The target is a bacterial reactive intermediate/imine deaminase.

Target sequence: MPEVKPRISNAGWLTSGQIAINPQTGKLEGKTAKEQTQRVLSNIKAILSEIGLTEKNIVKTTVYLTDLSNFREVNEVYGKFFKDHKPARETVEVSNLPLGALVEISAIAVIEDV

Starting nanobody, numbered sequentially along the chain rather than by an antibody scheme: QVQLQESGGGLVQAGGSLRLSCAASGRTSGIVELGWFRQAPGTEREFVAAIVVKRDKTYYADSVKGRFTISIDKAKNTVYLQMNSLKPEDTAVYYCAALAIVGGGRAEEYWGQGTQVTVSS

A model of the two together, with the target as the first chain:
């Protein structure tokens, strides 16, 4: 699996786009966009914790969906994950995602609290 | 690009009913979801109900389930909110919202200007 490489910039750390790969099995997990979003956000949180960060360090996300009709279900999970912390967000409908995933999220995080 | 116009707000006694309408115009072919939000003074805007246009699937906030019904007339690009058994805590400005695909596959949110609903005890 490709490693997440830290990217040094004035804007902070950028994670690669995450899809709903279960890190224990290496396979895509979840049949619905809701389930896949849960896995994606857990993966992002785990990646951030490896460098001492949490979801509160995220300042921007890009959410890719293969079907924007799934947005309400995705947003329910997304909102519970971030709670009162509200990163800037862009949502894009795309033709395909790797391995037939329904959801991909990339994130920009900063080292200092915002 | 998408313009939303709410109507149907007003003053009603507790236990009464109102039907809100929201007409969508402009570039409506990209609309994926239409819905209603509300905001009372001193509170954050909160979700009320939504309908996913292609699937006719509806979603409701827990506080309104069983009392409010969202529906759509696709030919008129108009979404409705039937509000029954109204309570004073339903008093708010109600906003229509649309989620639409625009150029490059990007999703954009569009909002109406709001219509006041006041429920007297």
């Amino acid at each position: 699996m490709p490693e997440v490489k830290p990217r040094i910039s004035n804007a902070g750390w950028l994670t690669s786009g995450q899809i709903a790969i279960n890190p224990q099995t290496g396979k895509l997990e979840g049949k619905t966009a809701k389930e896949q979003t849960q896995r994606v956000l857990s993966n992002i949180k785990a990646i951030l914790s490896e460098i001492g960060l949490t979801e509160k360090n995220i300042v921007k996300t890009t959410v890719y969906l293969t079907d924007l009709s799934n947005f309400r279900e995705v947003n329910e999970v997304y909102g519970k994950f971030f709670k009162d912390h509200k990163p800037a967000r862009e949502t894009v409908e795309v033709s395909n995602l790797p391995l037939g995933a329904l959801v991909e999220i990339s994130a920009i995080a900063v080292i200092e609290d915002v | 690009q998408v313009q939303l116009q709410e109507s149907g707000g007003g003053l009603v006694q507790a236990g009464g009913s109102l039907r809100l309408s929201c007409a969508a115009s402009g570039r409506t072919s990209g609309i994926v979801e239409l819905g209603w939000f509300r905001q009372a003074p001193g509170t954050e805007r909160e979700f009320v109900a939504a309908i996913v246009v292609k699937r006719d699937k509806t979603y409701y906030a827990d506080s309104v389930k069983g009392r409010f019904t969202i529906s759509i007339d696709k030919a008129k690009n108009t979404v409705y909110l039937q509000m029954n058994s109204l309570k004073p805590e339903d008093t708010a400005v109600y906003y229509c919202a649309a989620l639409a695909i625009v150029g490059g596959g990007r999703a954009e949110e569009y909002w109406g200007q709001g219509t006041q609903v006041t429920v007297s005890s």

All structures and outcomes here are computed predictions, and none has been tested in the laboratory.

## Position 55 in CDR2

What does R55N do to the starting design? Predicted affinity is higher, and this mutant becomes the current lead.

The binder's R55 forms a salt bridge with target D67, rests against S69 and hydrogen-bonds to N70. The shorter, neutral asparagine makes no lasting contact with the target. Binder K54 now lies against target S69, while binder Y59 loses its packing and hydrogen bond with target E73. These contacts do not explain the gain, but they show that a salt bridge in a model can be dispensable.

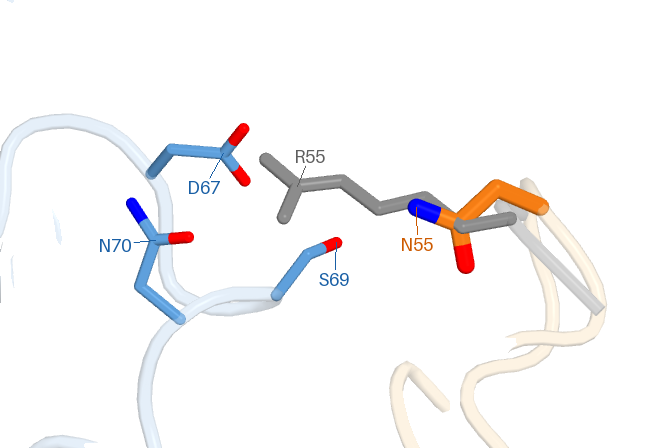
R55N near target D67, S69 and N70, with the old side chain in gray, the new one in orange and target residues in blue. Here and below, any dashes link polar atoms that lie close in one sampled model; some don't hold up in repeat predictions, and the text doesn't count them.

## Position 99 in CDR3

How does the lead respond to L99F? The mutation is predicted to impair binding severely, and it is set aside.

The binder's L99 sits against target L68 and F71, a hydrophobic patch on a helix. With phenylalanine, the model cannot place the nanobody reliably, so there are no new contacts to read. The ring is chemically suited to such a patch, but may be hard to accommodate among its present neighbors.

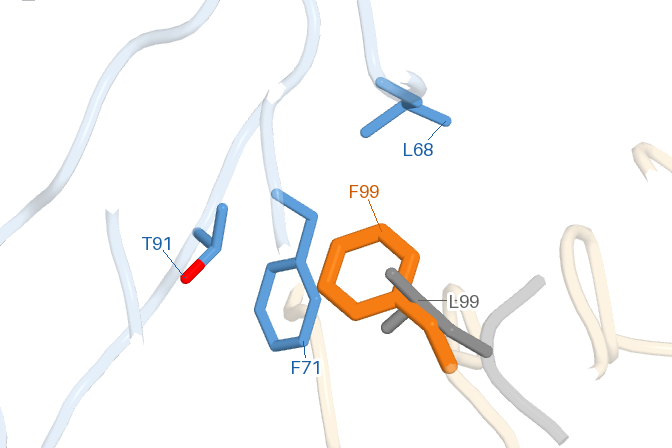
L99F with target L68, F71 and T91.

## Position 101 in CDR3

What happens with I101H? The modelled interaction is about as strong as before, and the lead keeps its isoleucine.

Both I101 and the histidine lie against target L68 and E93. Over in the binder's CDR2, K54 gains a hydrogen bond to target S69, K57 a salt bridge to target E73, and Y59 a hydrogen bond to that same glutamate, with no net benefit. Position 101 evidently accepts a polar side chain, although histidine, usually uncharged, forms no salt bridge with E93.

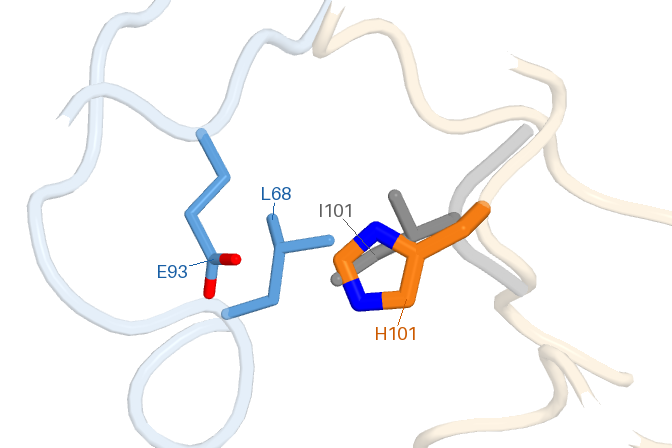
I101H beside target L68 and E93.

## Position 33 in CDR1

What is the effect of E33P? By the model, this mutant is far less likely to bind, and it is dropped.

The binder's E33 packs against target R72 and pairs with its positive charge. The proline mutant has no dependable docked structure. Proline removes the negative charge, but it also restricts the backbone and lacks an amide hydrogen, so the cause could be the missing salt bridge, a distorted backbone or both.

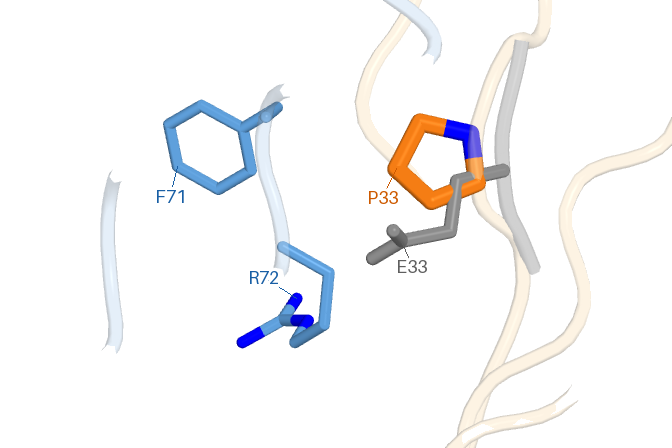
E33P overlaid on the lead's pose, with target F71 and R72.

## Position 52 in CDR2

How does V52L fare? Predicted affinity is much lower, so valine stays.

The binder's V52 rests on S69, a small residue in the target helix. Leucine adds only one carbon, yet the model no longer settles on a binding arrangement. A plausible reading is that the space is tight, or that CDR2 depends on the compact shape of valine, which branches next to the backbone.

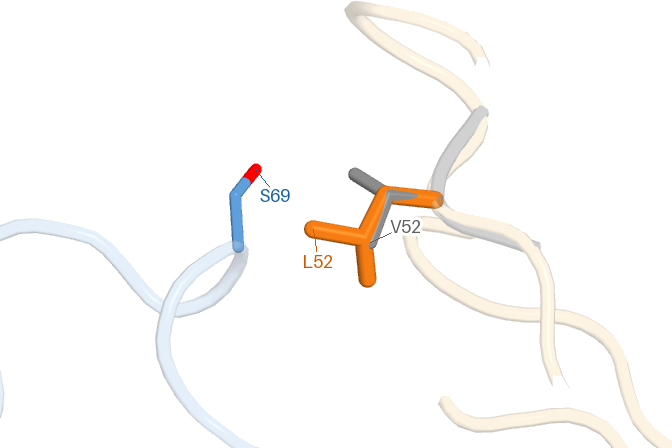
V52L overlaid on the lead's pose, next to target S69.

## Isoleucine at position 99

What does L99I change? The modelled interaction gets weaker, and the lead remains the R55N design.

Leucine at this binder position touches target L68 and F71, whereas isoleucine retains only F71. Binder V32 also loses touch with target S69, and a new salt bridge from binder K57 to target E73 does not compensate. The isomers are equal in size, so shape is the likely issue: branching nearer the backbone seems to cover the hydrophobic patch less well.

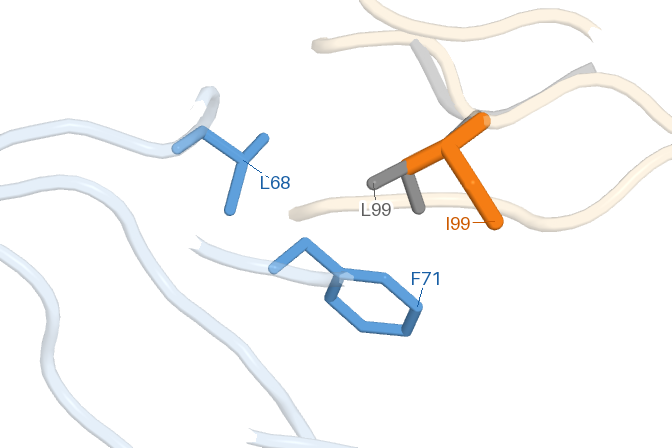
L99I with target L68 and F71.

## Position 107 in CDR3

What follows from A107L? Binding is predicted to suffer greatly, and the mutation is not kept.

The binder's A107 nestles against target L68 and T91, and its backbone hydrogen-bonds to the backbone of T91, which lies in a strand. With leucine, the model finds no trustworthy placement for the nanobody. Backbone pairing requires a close approach, which a larger side chain may obstruct.

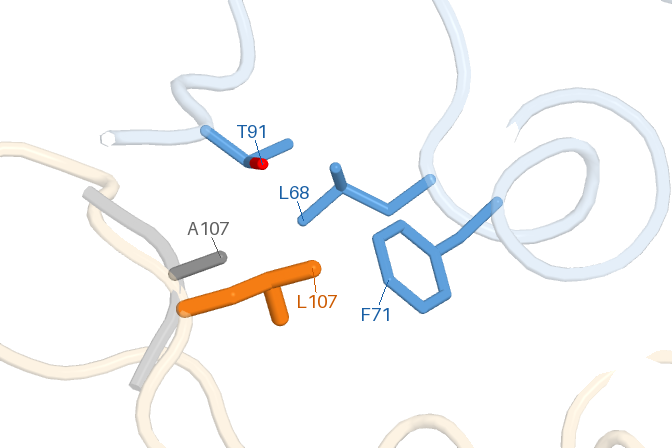
A107L among target L68, F71 and T91.

## Histidine at position 107

And what about A107H? This mutant is much less likely to bind, by the model, so alanine remains.

Again the docking is too uncertain to show what replaces the alanine's contacts with target L68 and T91. An aliphatic chain and a polar ring have now had the same effect, which suggests that size matters more than polarity here.

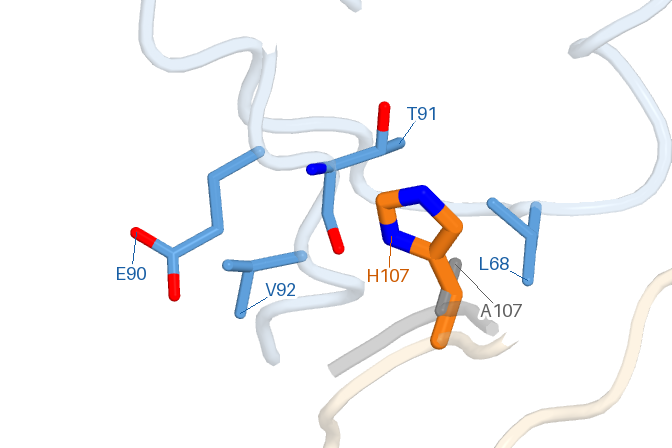
A107H overlaid on the lead's pose, with target L68, E90, T91 and V92.

## Arginine at position 101

How does I101R compare with the lead? It is predicted to improve binding, and R55N/I101R becomes the current lead.

Isoleucine merely leans on target L68 and E93. Arginine preserves the L68 contact and forms a salt bridge with E93, while binder L99 loses its own contact with L68. The site offers a hydrophobic residue beside an acidic one, and arginine can serve both with its hydrocarbon stem and charged tip. That charge may be what histidine lacked.

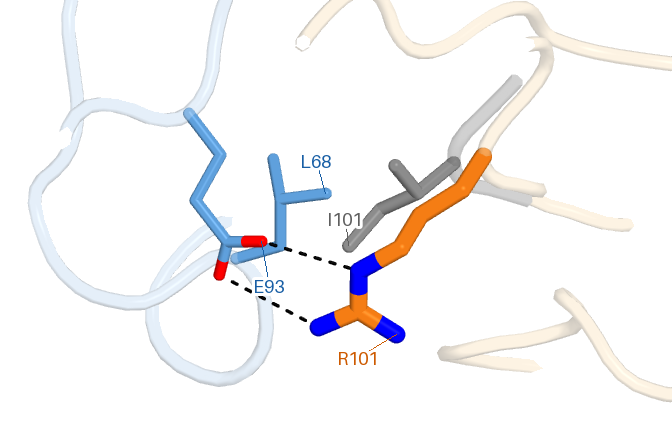
I101R beside target L68 and E93.

## Position 99 alongside R101

What does L99F do in the present lead? Predicted affinity rises, making R55N/L99F/I101R the current lead.

Here the binder's L99 touches only target F71, while phenylalanine spans L68, F71 and T91. Binder R106 gains contact with target E90, and binder E109 with target F71. Binder A107 stops packing against target T91.

The same mutation was strongly unfavorable earlier, and the only difference in sequence is I101R. Perhaps the flexible arginine lets CDR3 make room for the ring, which then covers more of the patch. A mutation's effect can depend heavily on its neighbors.

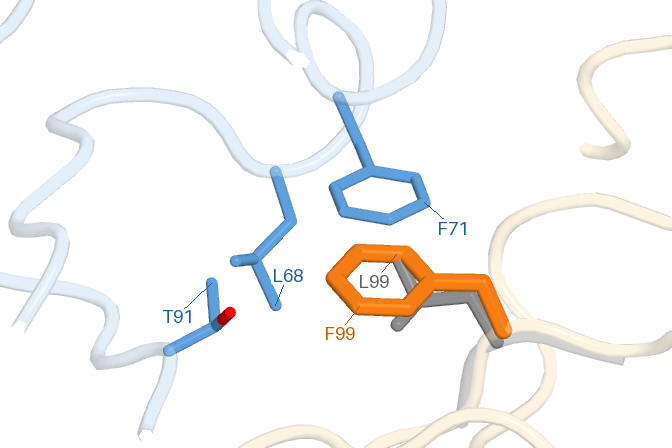
L99F in the R101 background, with target L68, F71 and T91.

## Position 59 in CDR2

What comes of Y59R? The modelled interaction weakens, and the lead is unchanged.

In the current lead, binder Y59 lies against target R72 and E73 and once more hydrogen-bonds to E73. Arginine stays against R72 but trades the E73 contacts for a salt bridge with target E76. Binder F37 comes into contact with target R72, and binder K57 loses its salt bridge to target E73. The new charge pair apparently does not repay the loss of the hold on E73.

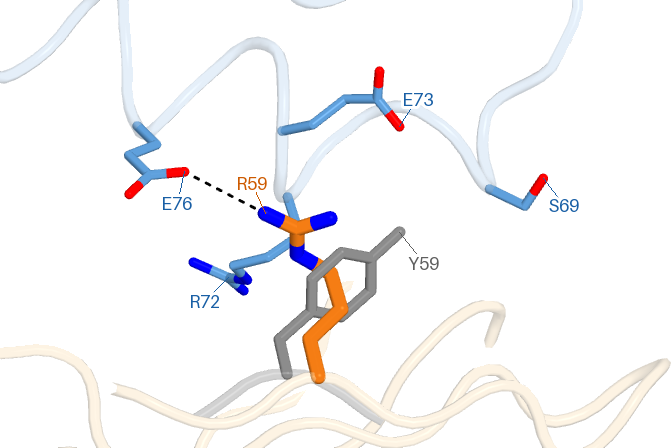
Y59R with target S69, R72, E73 and E76.

## Aspartate at position 59

How does the opposite charge, Y59D, behave? It is predicted to impair binding, so tyrosine is retained.

Aspartate touches target R72 and forms a salt bridge with it. However, the tyrosine's contacts with target E73 disappear, as does the bridge from binder K57 to E73. Either charge thus finds a partner while E73 is released. Tyrosine probably suits this spot because its neutral ring and hydroxyl can engage adjacent residues of opposite charge.

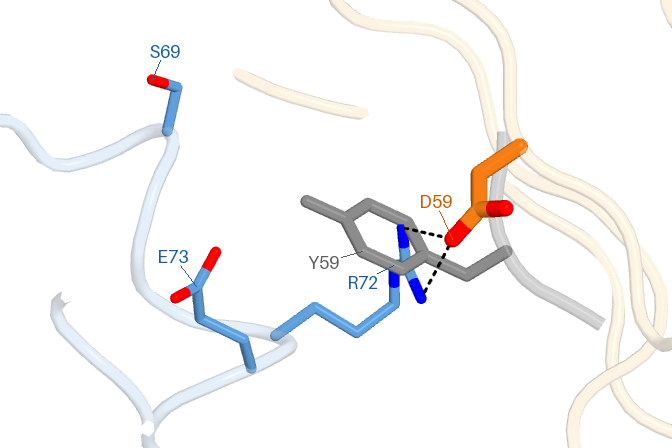
Y59D with target S69, R72 and E73.

## Tyrosine at position 101

What is the result of R101Y? Predicted affinity falls sharply, and arginine stays in the lead.

Tyrosine keeps the contact with target L68 but loses the salt bridge to target E93, and binder R106 parts from target E90. This supports a role for the positive charge. Since both isoleucine and tyrosine at 101 fare poorly alongside F99, the size of the drop may also reflect the phenylalanine's reliance on its arginine neighbor.

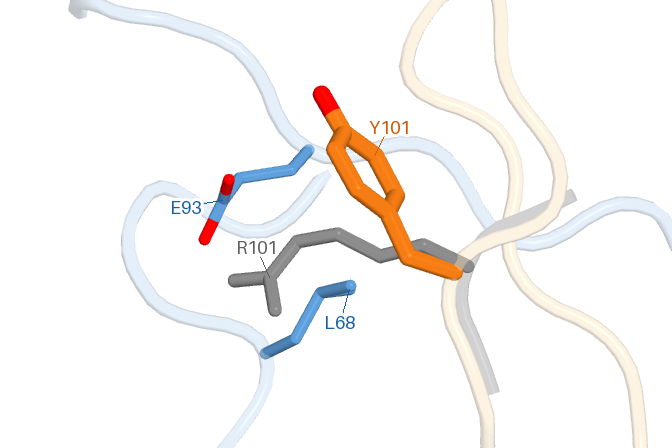
R101Y beside target L68 and E93.

## Isoleucine for phenylalanine at 99

Where does F99I leave the design? The modelled interaction gets much weaker, and F99 is kept.

Of the ring's partners on the target, L68, F71 and T91, isoleucine reaches only F71. Binder A107 regains its packing against target T91, but binder R101 slips off target L68. In both backgrounds tested, isoleucine at 99 misses L68, which suggests that it covers too little of this surface.

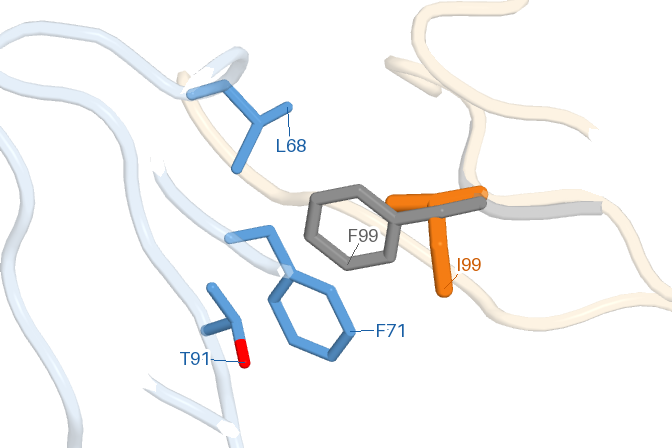
F99I with target L68, F71 and T91.

## Position 57 in CDR2

What difference does K57R make? Predicted affinity is essentially unchanged, and the lead retains lysine.

Either side chain at this binder position forms a salt bridge with target E73. The positive charge is conserved, and the shape of the group carrying it appears to matter little.

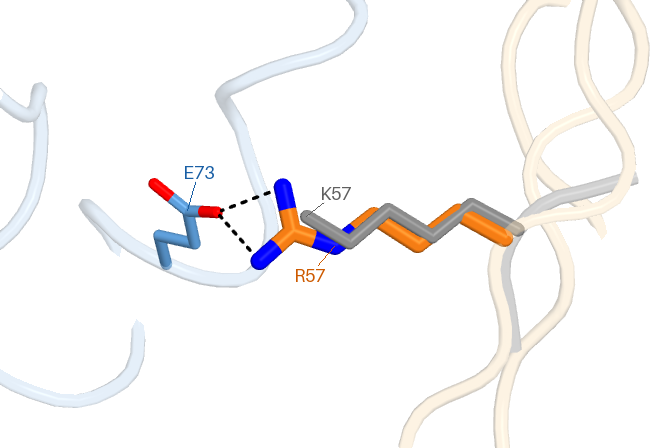
K57R next to target E73.

## Position 105 in CDR3

How does G105A affect the lead? By the model, the mutant is about equally likely to bind, and it is not carried forward.

The binder's G105 hydrogen-bonds to target E93, backbone to backbone, and alanine preserves that bond. Its methyl group seems to be tolerated without adding a useful contact.

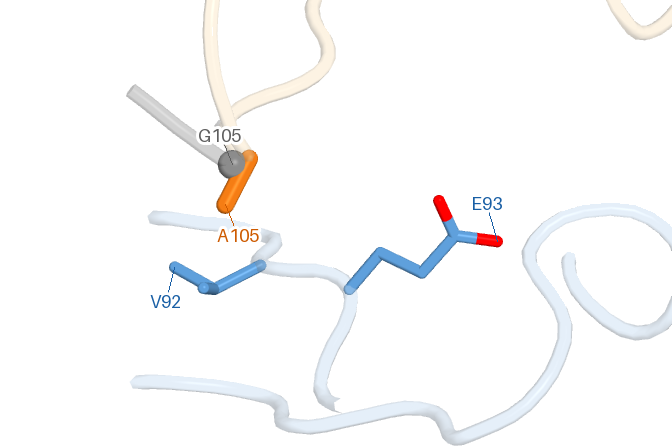
G105A with target V92 and E93.

## What this target wants from a binder

The best design overall is R55N/L99F/I101R, with a confidently modelled interface and much higher predicted affinity than the starting nanobody.

Final sequence: QVQLQESGGGLVQAGGSLRLSCAASGRTSGIVELGWFRQAPGTEREFVAAIVVKNDKTYYADSVKGRFTISIDKAKNTVYLQMNSLKPEDTAVYYCAAFARVGGGRAEEYWGQGTQVTVSS

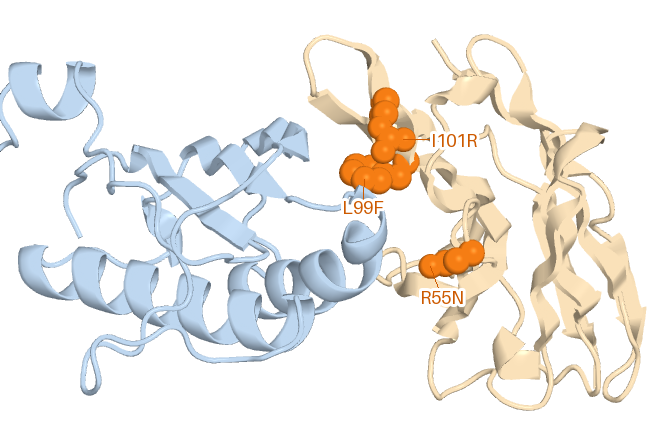
The whole final complex, with the target in pale blue, the binder in pale orange and side chains that differ from the start as orange spheres.

The predictions favor a CDR3 that covers the target's L68, F71 and T91 with phenylalanine at binder position 99, provided that arginine at 101 accompanies it, lying on target L68 and pairing with E93. They also favor keeping binder positions 105 and 107 small, where the backbone bonds to target E93 and T91. Glycine or alanine serves at 105, and alanine at 107. Binder R106 against target E90, and binder E109 against target F71 and R89, extend this surface, though neither was mutated.

Along the target's helix, the model favors an acidic residue at binder position 33 facing R72, compact valine at 52 against S69, lysine or arginine at 57 for E73, and tyrosine at 59 across R72 and E73. At 55 it prefers asparagine to arginine, with binder K54 pairing with target D67 in the final design.

The predictions argue against proline at binder position 33, leucine at 52, bulky residues at 107, isoleucine at 99 and tyrosine at 101 beside F99. They also disfavor arginine or aspartate at 59, where a new salt bridge comes at the expense of the contacts with target E73.